# Side-chain swaps in a minibinder against a bS18 N-acetyltransferase

A loop tryptophan is the landmark of this site on [ribosomal protein bS18]-alanine N-acetyltransferase from Betaproteobacteria. The site also includes several loop tyrosines and strands bearing both hydrophobic and acidic side chains.

Target sequence: MQFSNFKEHDLSAIELIENEVHAYPWTRGNFLDSIKSSHTCLMMKLNEEIIGFSVMMFVLDECHLLNMSIKKSMQKKGHGSHFLKEMIQRARLAHSKTIYLEVRISNHAAIHLYDKYGFNEMSIRKDYYRAKEGREDAVLMGLVI

Starting binder, a helical design of 92 residues: SVYTLEEYRRLIRELRKLIRELKRVLKKLEAGENEEMKEKLKELMKEVREELKKVKEMMEAPEDTEELEEAKELLRKAGRILAQAIRMQRNQ

This is the structural model for those sequences.
């Protein structure tokens, strides 16, 4: 398992994963904005194949996990756990005291994963995300590290 | 570079003002779509990022002061509201 920063030339592969796993995917422009904003843009490779990616923003002693995606065919195989552990370690090395994220309330797999690693639900943002019929609540979760 | 207490106070006041405006725009966008507010969100996010950079640079130079601790708390608030804005803009 290999971790490295993704850059503009990786975006074709990154977008394939993003479009596969999210109903309302980030655009190429959104990814470019993150790269240009000096967000930490990571990809996870297995046998030279990009199987997941994440985007983190660090401000002072806080880490904001903005996106985490695993290729659909590679889900439920422990790769999400492995990636999350790597991200927690990077946040510690960056001297973060807390990691924050927001997740759709219907994303039970992600919430279960985050709970397993000690993330706590902090609040609910009503009607935050776009959904097929109206809007969907977001769960704000935090981890003290 | 060396920052004076007045420079700290000015940067803190400016960042606080920008955070208030960004919160206001986010609330309006939550209440309903508005192309004018979407453009204003983009501009405010850029201004917050620029001001965050200035405050961060200032904090790397100064002594421990009451203003330094106020600046740290303000950076945390700015980061949190900026993350919220990014997520709203990008529609995850």

All structures and binding outcomes here are computer predictions, not measurements. Each mutant is made from the best design so far, the parent, and compared with it.

## Arg87 to Glu and Asn91 to Glu

Swapping the binder's Arg87 and Asn91 to Glu leaves predicted affinity about the same. On helix 3, Glu87 trades a hydrogen bond to the target's Leu65 backbone for one to Tyr129, and sits near the like charge of target Glu102. In the tail, Glu91 forms a salt bridge with target Arg130. The effects may cancel, and the parent stays.

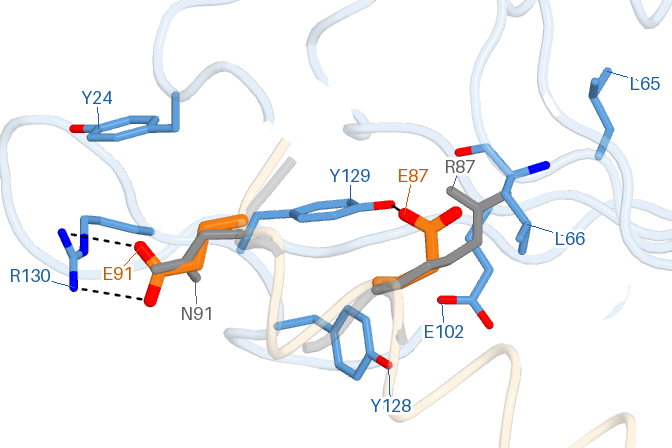
Arg87 to Glu and Asn91 to Glu near target Glu102, Tyr129 and Arg130, with old side chains gray, new ones orange and target residues blue. The close-ups each come from a single predicted structure, whose polar contacts are dashed; a bond that most other predictions lack is treated as absent in the text.

## Arg87 to Tyr and Arg90 to Gly

With Arg87 to Tyr and Arg90 to Gly, predicted affinity is higher. Tyr87 keeps the bond to the target's Leu65 backbone, adds one to its Glu102 backbone, and lies against its Leu66, Leu101 and Tyr129. Gly90 gives up arginine's hydrogen bonds and only grazes target Trp26. The ring's packing may outweigh that loss, though neither swap is tested alone. Both carry forward.

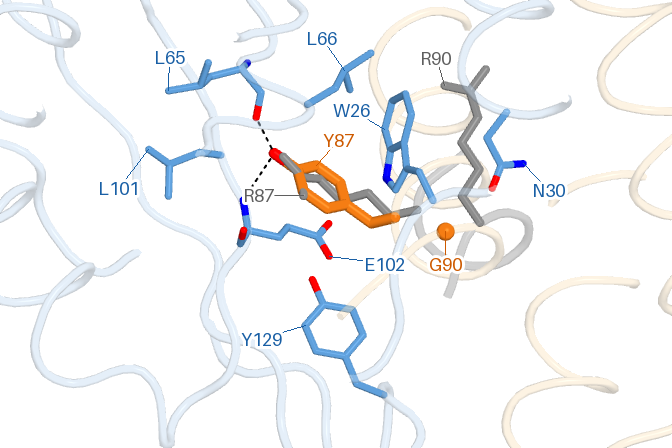
Arg87 to Tyr and Arg90 to Gly, with target Trp26, Leu65, Leu66 and Glu102.

## Ile86 to Phe

Ile86 to Phe raises predicted affinity and joins the parent. Isoleucine at this helix 3 position touches the target's Trp26 and Leu66; phenylalanine keeps both and also reaches its His39. This single swap earns the credit, probably because a broad ring fills the space among these aromatic and aliphatic neighbors more fully.

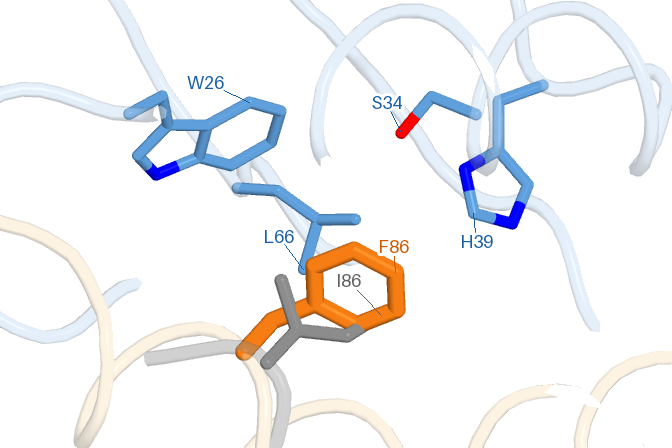
Ile86 to Phe among target Trp26, His39 and Leu66.

## Met45 to Gln and Gly90 to Arg

Met45 to Gln plus Gly90 to Arg gives higher predicted affinity. On helix 2, Met45 rests on target Asp33, whereas Gln45 meets target Ser37 and hydrogen-bonds to His39. The restored Arg90 lies against target Trp26 and bonds to the target's Asn30 backbone and Ser34. Either set of polar contacts could explain the gain, and both swaps are kept.

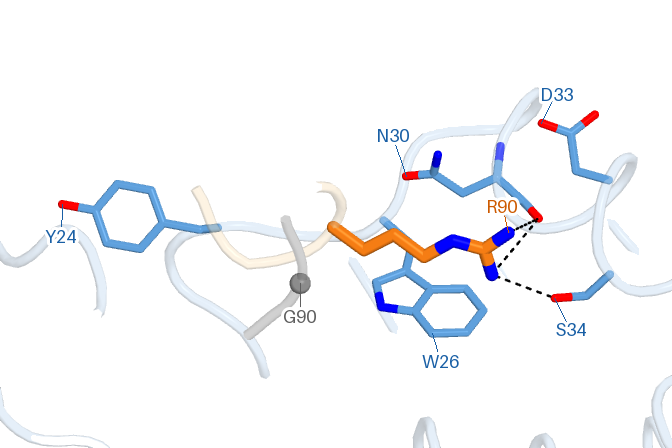
Gly90 to Arg beside target Trp26, Asn30 and Ser34.

## Met88 to Ile

Changing Met88 to Ile makes no appreciable difference to predicted affinity. Both side chains lean on target Tyr128, suggesting that a branched hydrophobic group serves about as well as a flexible one. The parent keeps Met88.

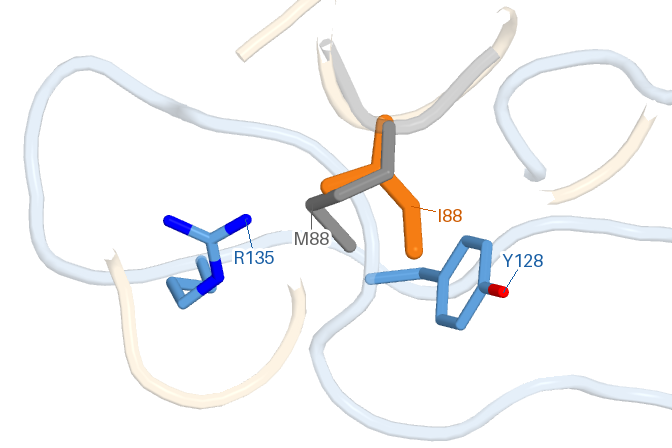
Met88 to Ile with target Tyr128 and Arg135.

## Asn91 to Val

For Asn91 to Val, predicted affinity is lower. Valine still touches target Tyr129, but a backbone hydrogen bond to target Arg104 gives way to one with Arg130. Asparagine readily adopts loop conformations that valine disfavors, so the tail may settle less comfortably. Asn91 stays.

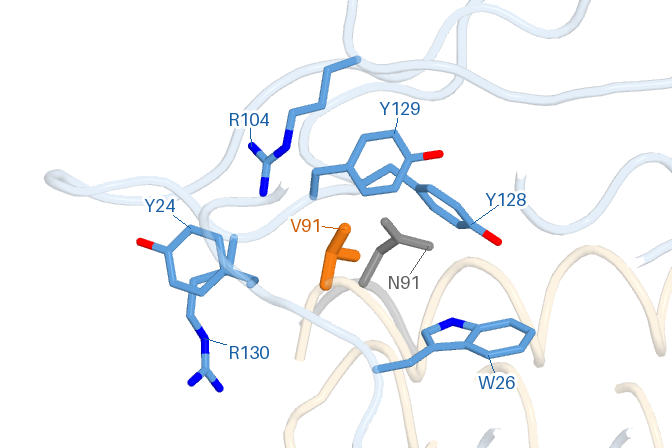
Asn91 to Val near target Arg104, Tyr129 and Arg130.

## Gly79 to Ile and Arg80 to Glu

The mutant carrying Gly79 to Ile and Arg80 to Glu has far lower predicted affinity and is dropped. It cannot be placed reliably on the target, so its contacts are unknown. In the parent, Gly79 on helix 3 skims the target's Met57, Val59 and His64, while Arg80 forms a salt bridge with target Glu62. Crowding by isoleucine, repulsion between glutamates, or both could be responsible.

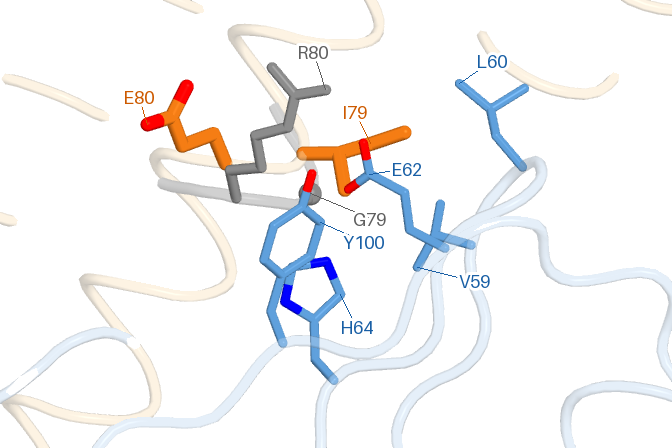
Gly79 to Ile and Arg80 to Glu, with target Val59, Glu62 and His64.

## Leu75 to Ala and Arg90 to Asn

Leu75 to Ala with Arg90 to Asn leaves predicted affinity essentially level. Ala75 on helix 3 loses most of leucine's contact with target Val59 and Leu60. Asn90 still touches target Trp26 but lacks arginine's hydrogen bonds. New helix 2 contacts with the same valine and leucine may compensate. Neither swap is kept.

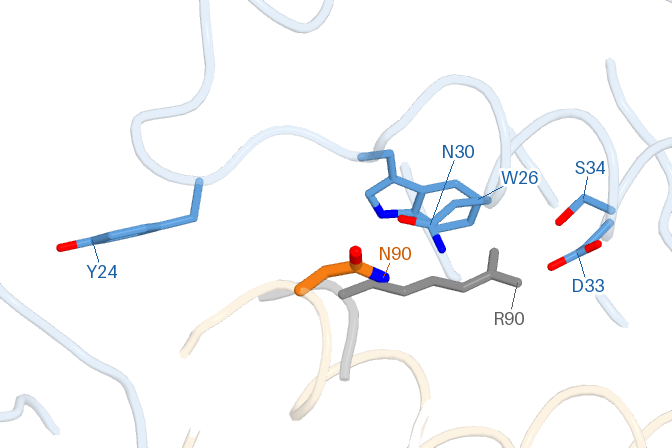
Arg90 to Asn beside target Trp26, Asn30 and Ser34.

## Lys42 to Glu and Arg90 to Phe

After Lys42 to Glu and Arg90 to Phe, predicted affinity hardly moves, and the parent stands. Binder position 42, on helix 2, leaves target Asp33 and hydrogen-bonds to Thr27. Phe90 lies against the target's Pro25, Trp26 and Asn30, so ring packing may substitute for arginine's polar contacts.

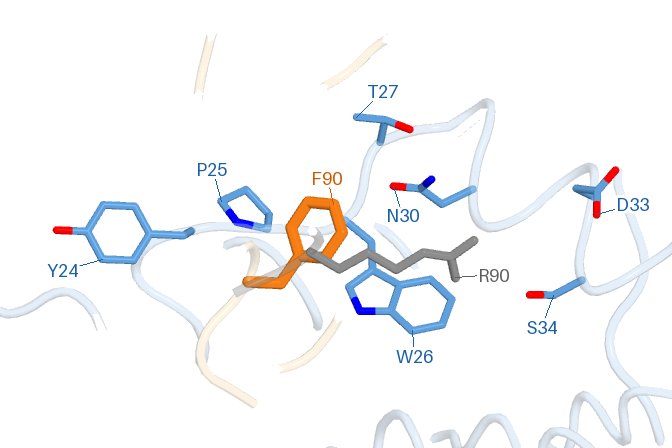
Arg90 to Phe beside target Pro25, Trp26 and Asn30.

## Gln84 to Glu and Tyr87 to Arg

Combining Gln84 to Glu with Tyr87 to Arg yields similar predicted affinity. Two salt bridges appear along helix 3, from Glu84 to target Arg125 and from Arg87 to target Glu102, while binder Glu30 loses its hold on target Tyr128. Pairing charges means stripping water from them, which may offset the benefit. The parent is unchanged.

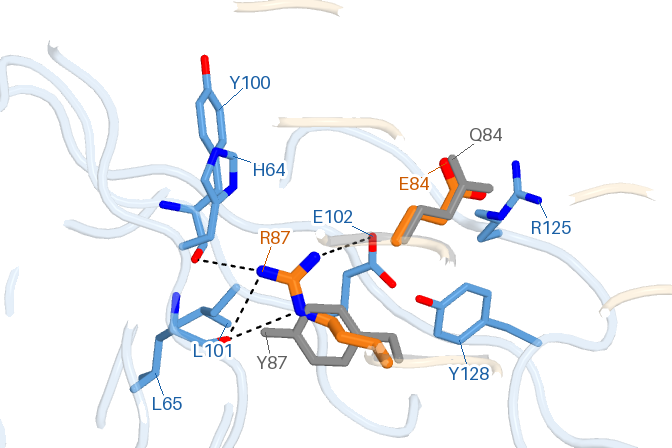
Gln84 to Glu and Tyr87 to Arg, with target Glu102, Arg125 and Tyr128.

## Lys72 to Tyr and Gly79 to Thr

Lys72 to Tyr together with Gly79 to Thr sends predicted affinity far lower, and neither is kept. Tyr72 rests on target Leu60, as lysine does. Thr79 presses on target Val59, which glycine only brushes. Added bulk at 79 plausibly pushes helix 3 off the strands, consistent with the isoleucine mutant, although both mutants carry a second swap.

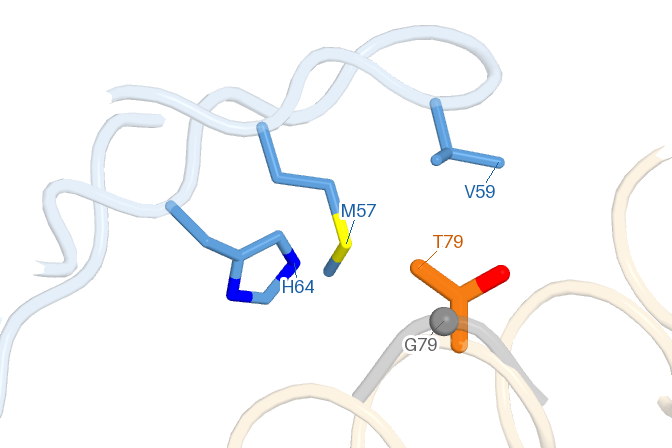
Gly79 to Thr facing target Met57, Val59 and His64.

## Tyr87 to Arg

On its own, Tyr87 to Arg roughly matches the parent in predicted affinity. Arginine retains the bond to the target's Leu65 backbone, adds one to its Tyr100 backbone and pairs with its Glu102, but loses target Tyr129. Tyr87 stays, though it shows no clear advantage in this background, so it cannot safely be credited with the earlier gain.

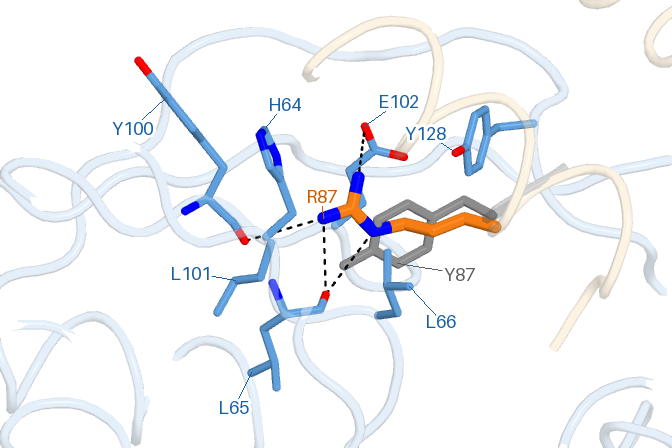
Tyr87 to Arg near target Leu65, Tyr100 and Glu102.

## Leu82 to Gly and Gln84 to Ile

With Leu82 to Gly and Gln84 to Ile, predicted affinity falls steeply. Gly82 loses leucine's contact with target Met57 and may also loosen helix 3. Ile84 touches target Arg125 and Tyr128, but its side chain cannot hydrogen-bond as glutamine's does. Either swap could contribute, and both are discarded.

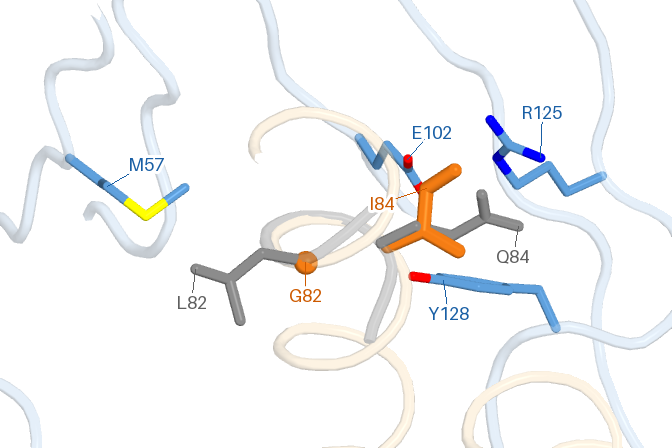
Leu82 to Gly and Gln84 to Ile, with target Met57, Arg125 and Tyr128.

## Tyr87 to His and Gln92 to Trp

Tyr87 to His and Gln92 to Trp together have little effect on predicted affinity. His87 replaces tyrosine's two bonds to the target backbone with one to target Tyr129. At the binder's tip, Trp92 lies against target Arg130 and Arg135, where glutamine makes scant contact. Gains and losses may balance, and the parent remains.

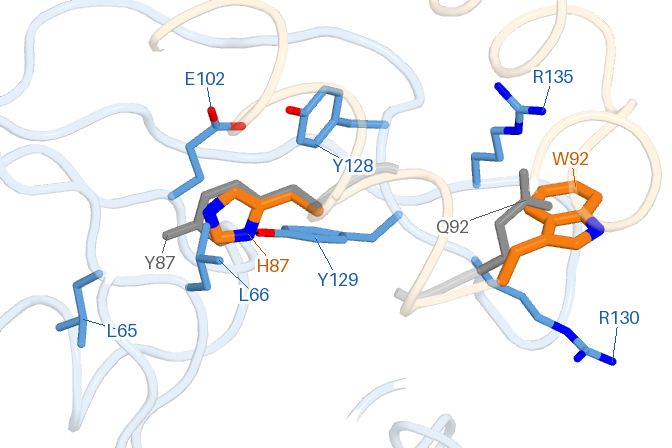
Tyr87 to His and Gln92 to Trp, with target Tyr129, Arg130 and Arg135.

## Leu52 to Gly

Trimming Leu52 to Gly keeps predicted affinity about where it was. This helix 2 position loses its contact with target Leu60, which seems dispensable, perhaps because helix 3 also covers that residue. The swap is not carried forward.

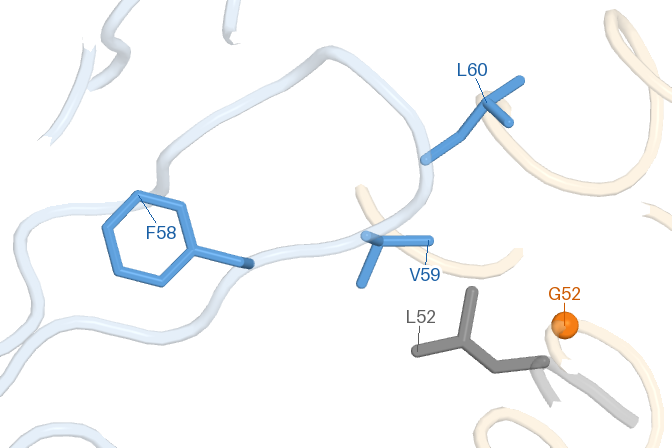
Leu52 to Gly near target Phe58, Val59 and Leu60.

## Glu57 to Ala and Met88 to Val

Glu57 to Ala with Met88 to Val brings no real change in predicted affinity, and neither is adopted. Binder position 57, on helix 2, has no lasting target contact with either side chain. Val88 preserves the contact with target Tyr128, apparently serving as well as methionine or isoleucine.

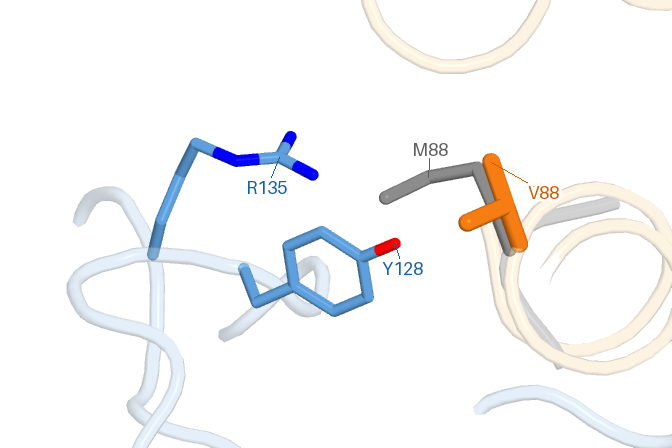
Met88 to Val with target Tyr128 and Arg135.

## The resulting design and what the target favors

The best design combines Met45 to Gln, Ile86 to Phe and Arg87 to Tyr, with Arg90 restored. Its modelled interface is confident, and its predicted affinity is far higher than the starting binder's.

Final sequence: SVYTLEEYRRLIRELRKLIRELKRVLKKLEAGENEEMKEKLKELQKEVREELKKVKEMMEAPEDTEELEEAKELLRKAGRILAQAFYMQRNQ

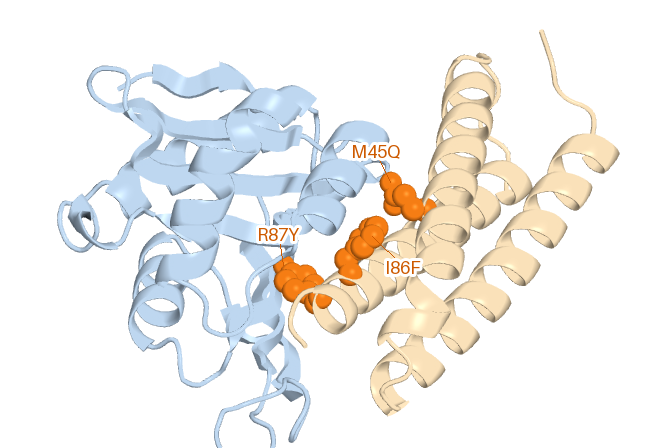
The final complex, with the target pale blue, the binder pale orange and side chains that differ from the start as orange spheres.

Helix 3 carries most of the interface. The predictions favor phenylalanine at binder position 86, against the target's His39, Met57 and Leu66, the only gain traced to a single swap. On the evidence of paired swaps, they also favor glycine at 79, leucine at 82 against target Met57, arginine at 80 opposite target Glu62, and polar side chains at 45 and 84.

Other binder positions offer more freedom. Tyrosine and arginine both suit 87, where they bond to the target backbone, and methionine, isoleucine or valine can cover target Tyr128 from 88. Position 90 accepts arginine or, alongside other swaps, asparagine or phenylalanine against target Trp26.

The predictions argue against valine at 91 and, most strongly, against the combinations that add bulk at 79, reverse the charge at 80 or remove the side chain at 82.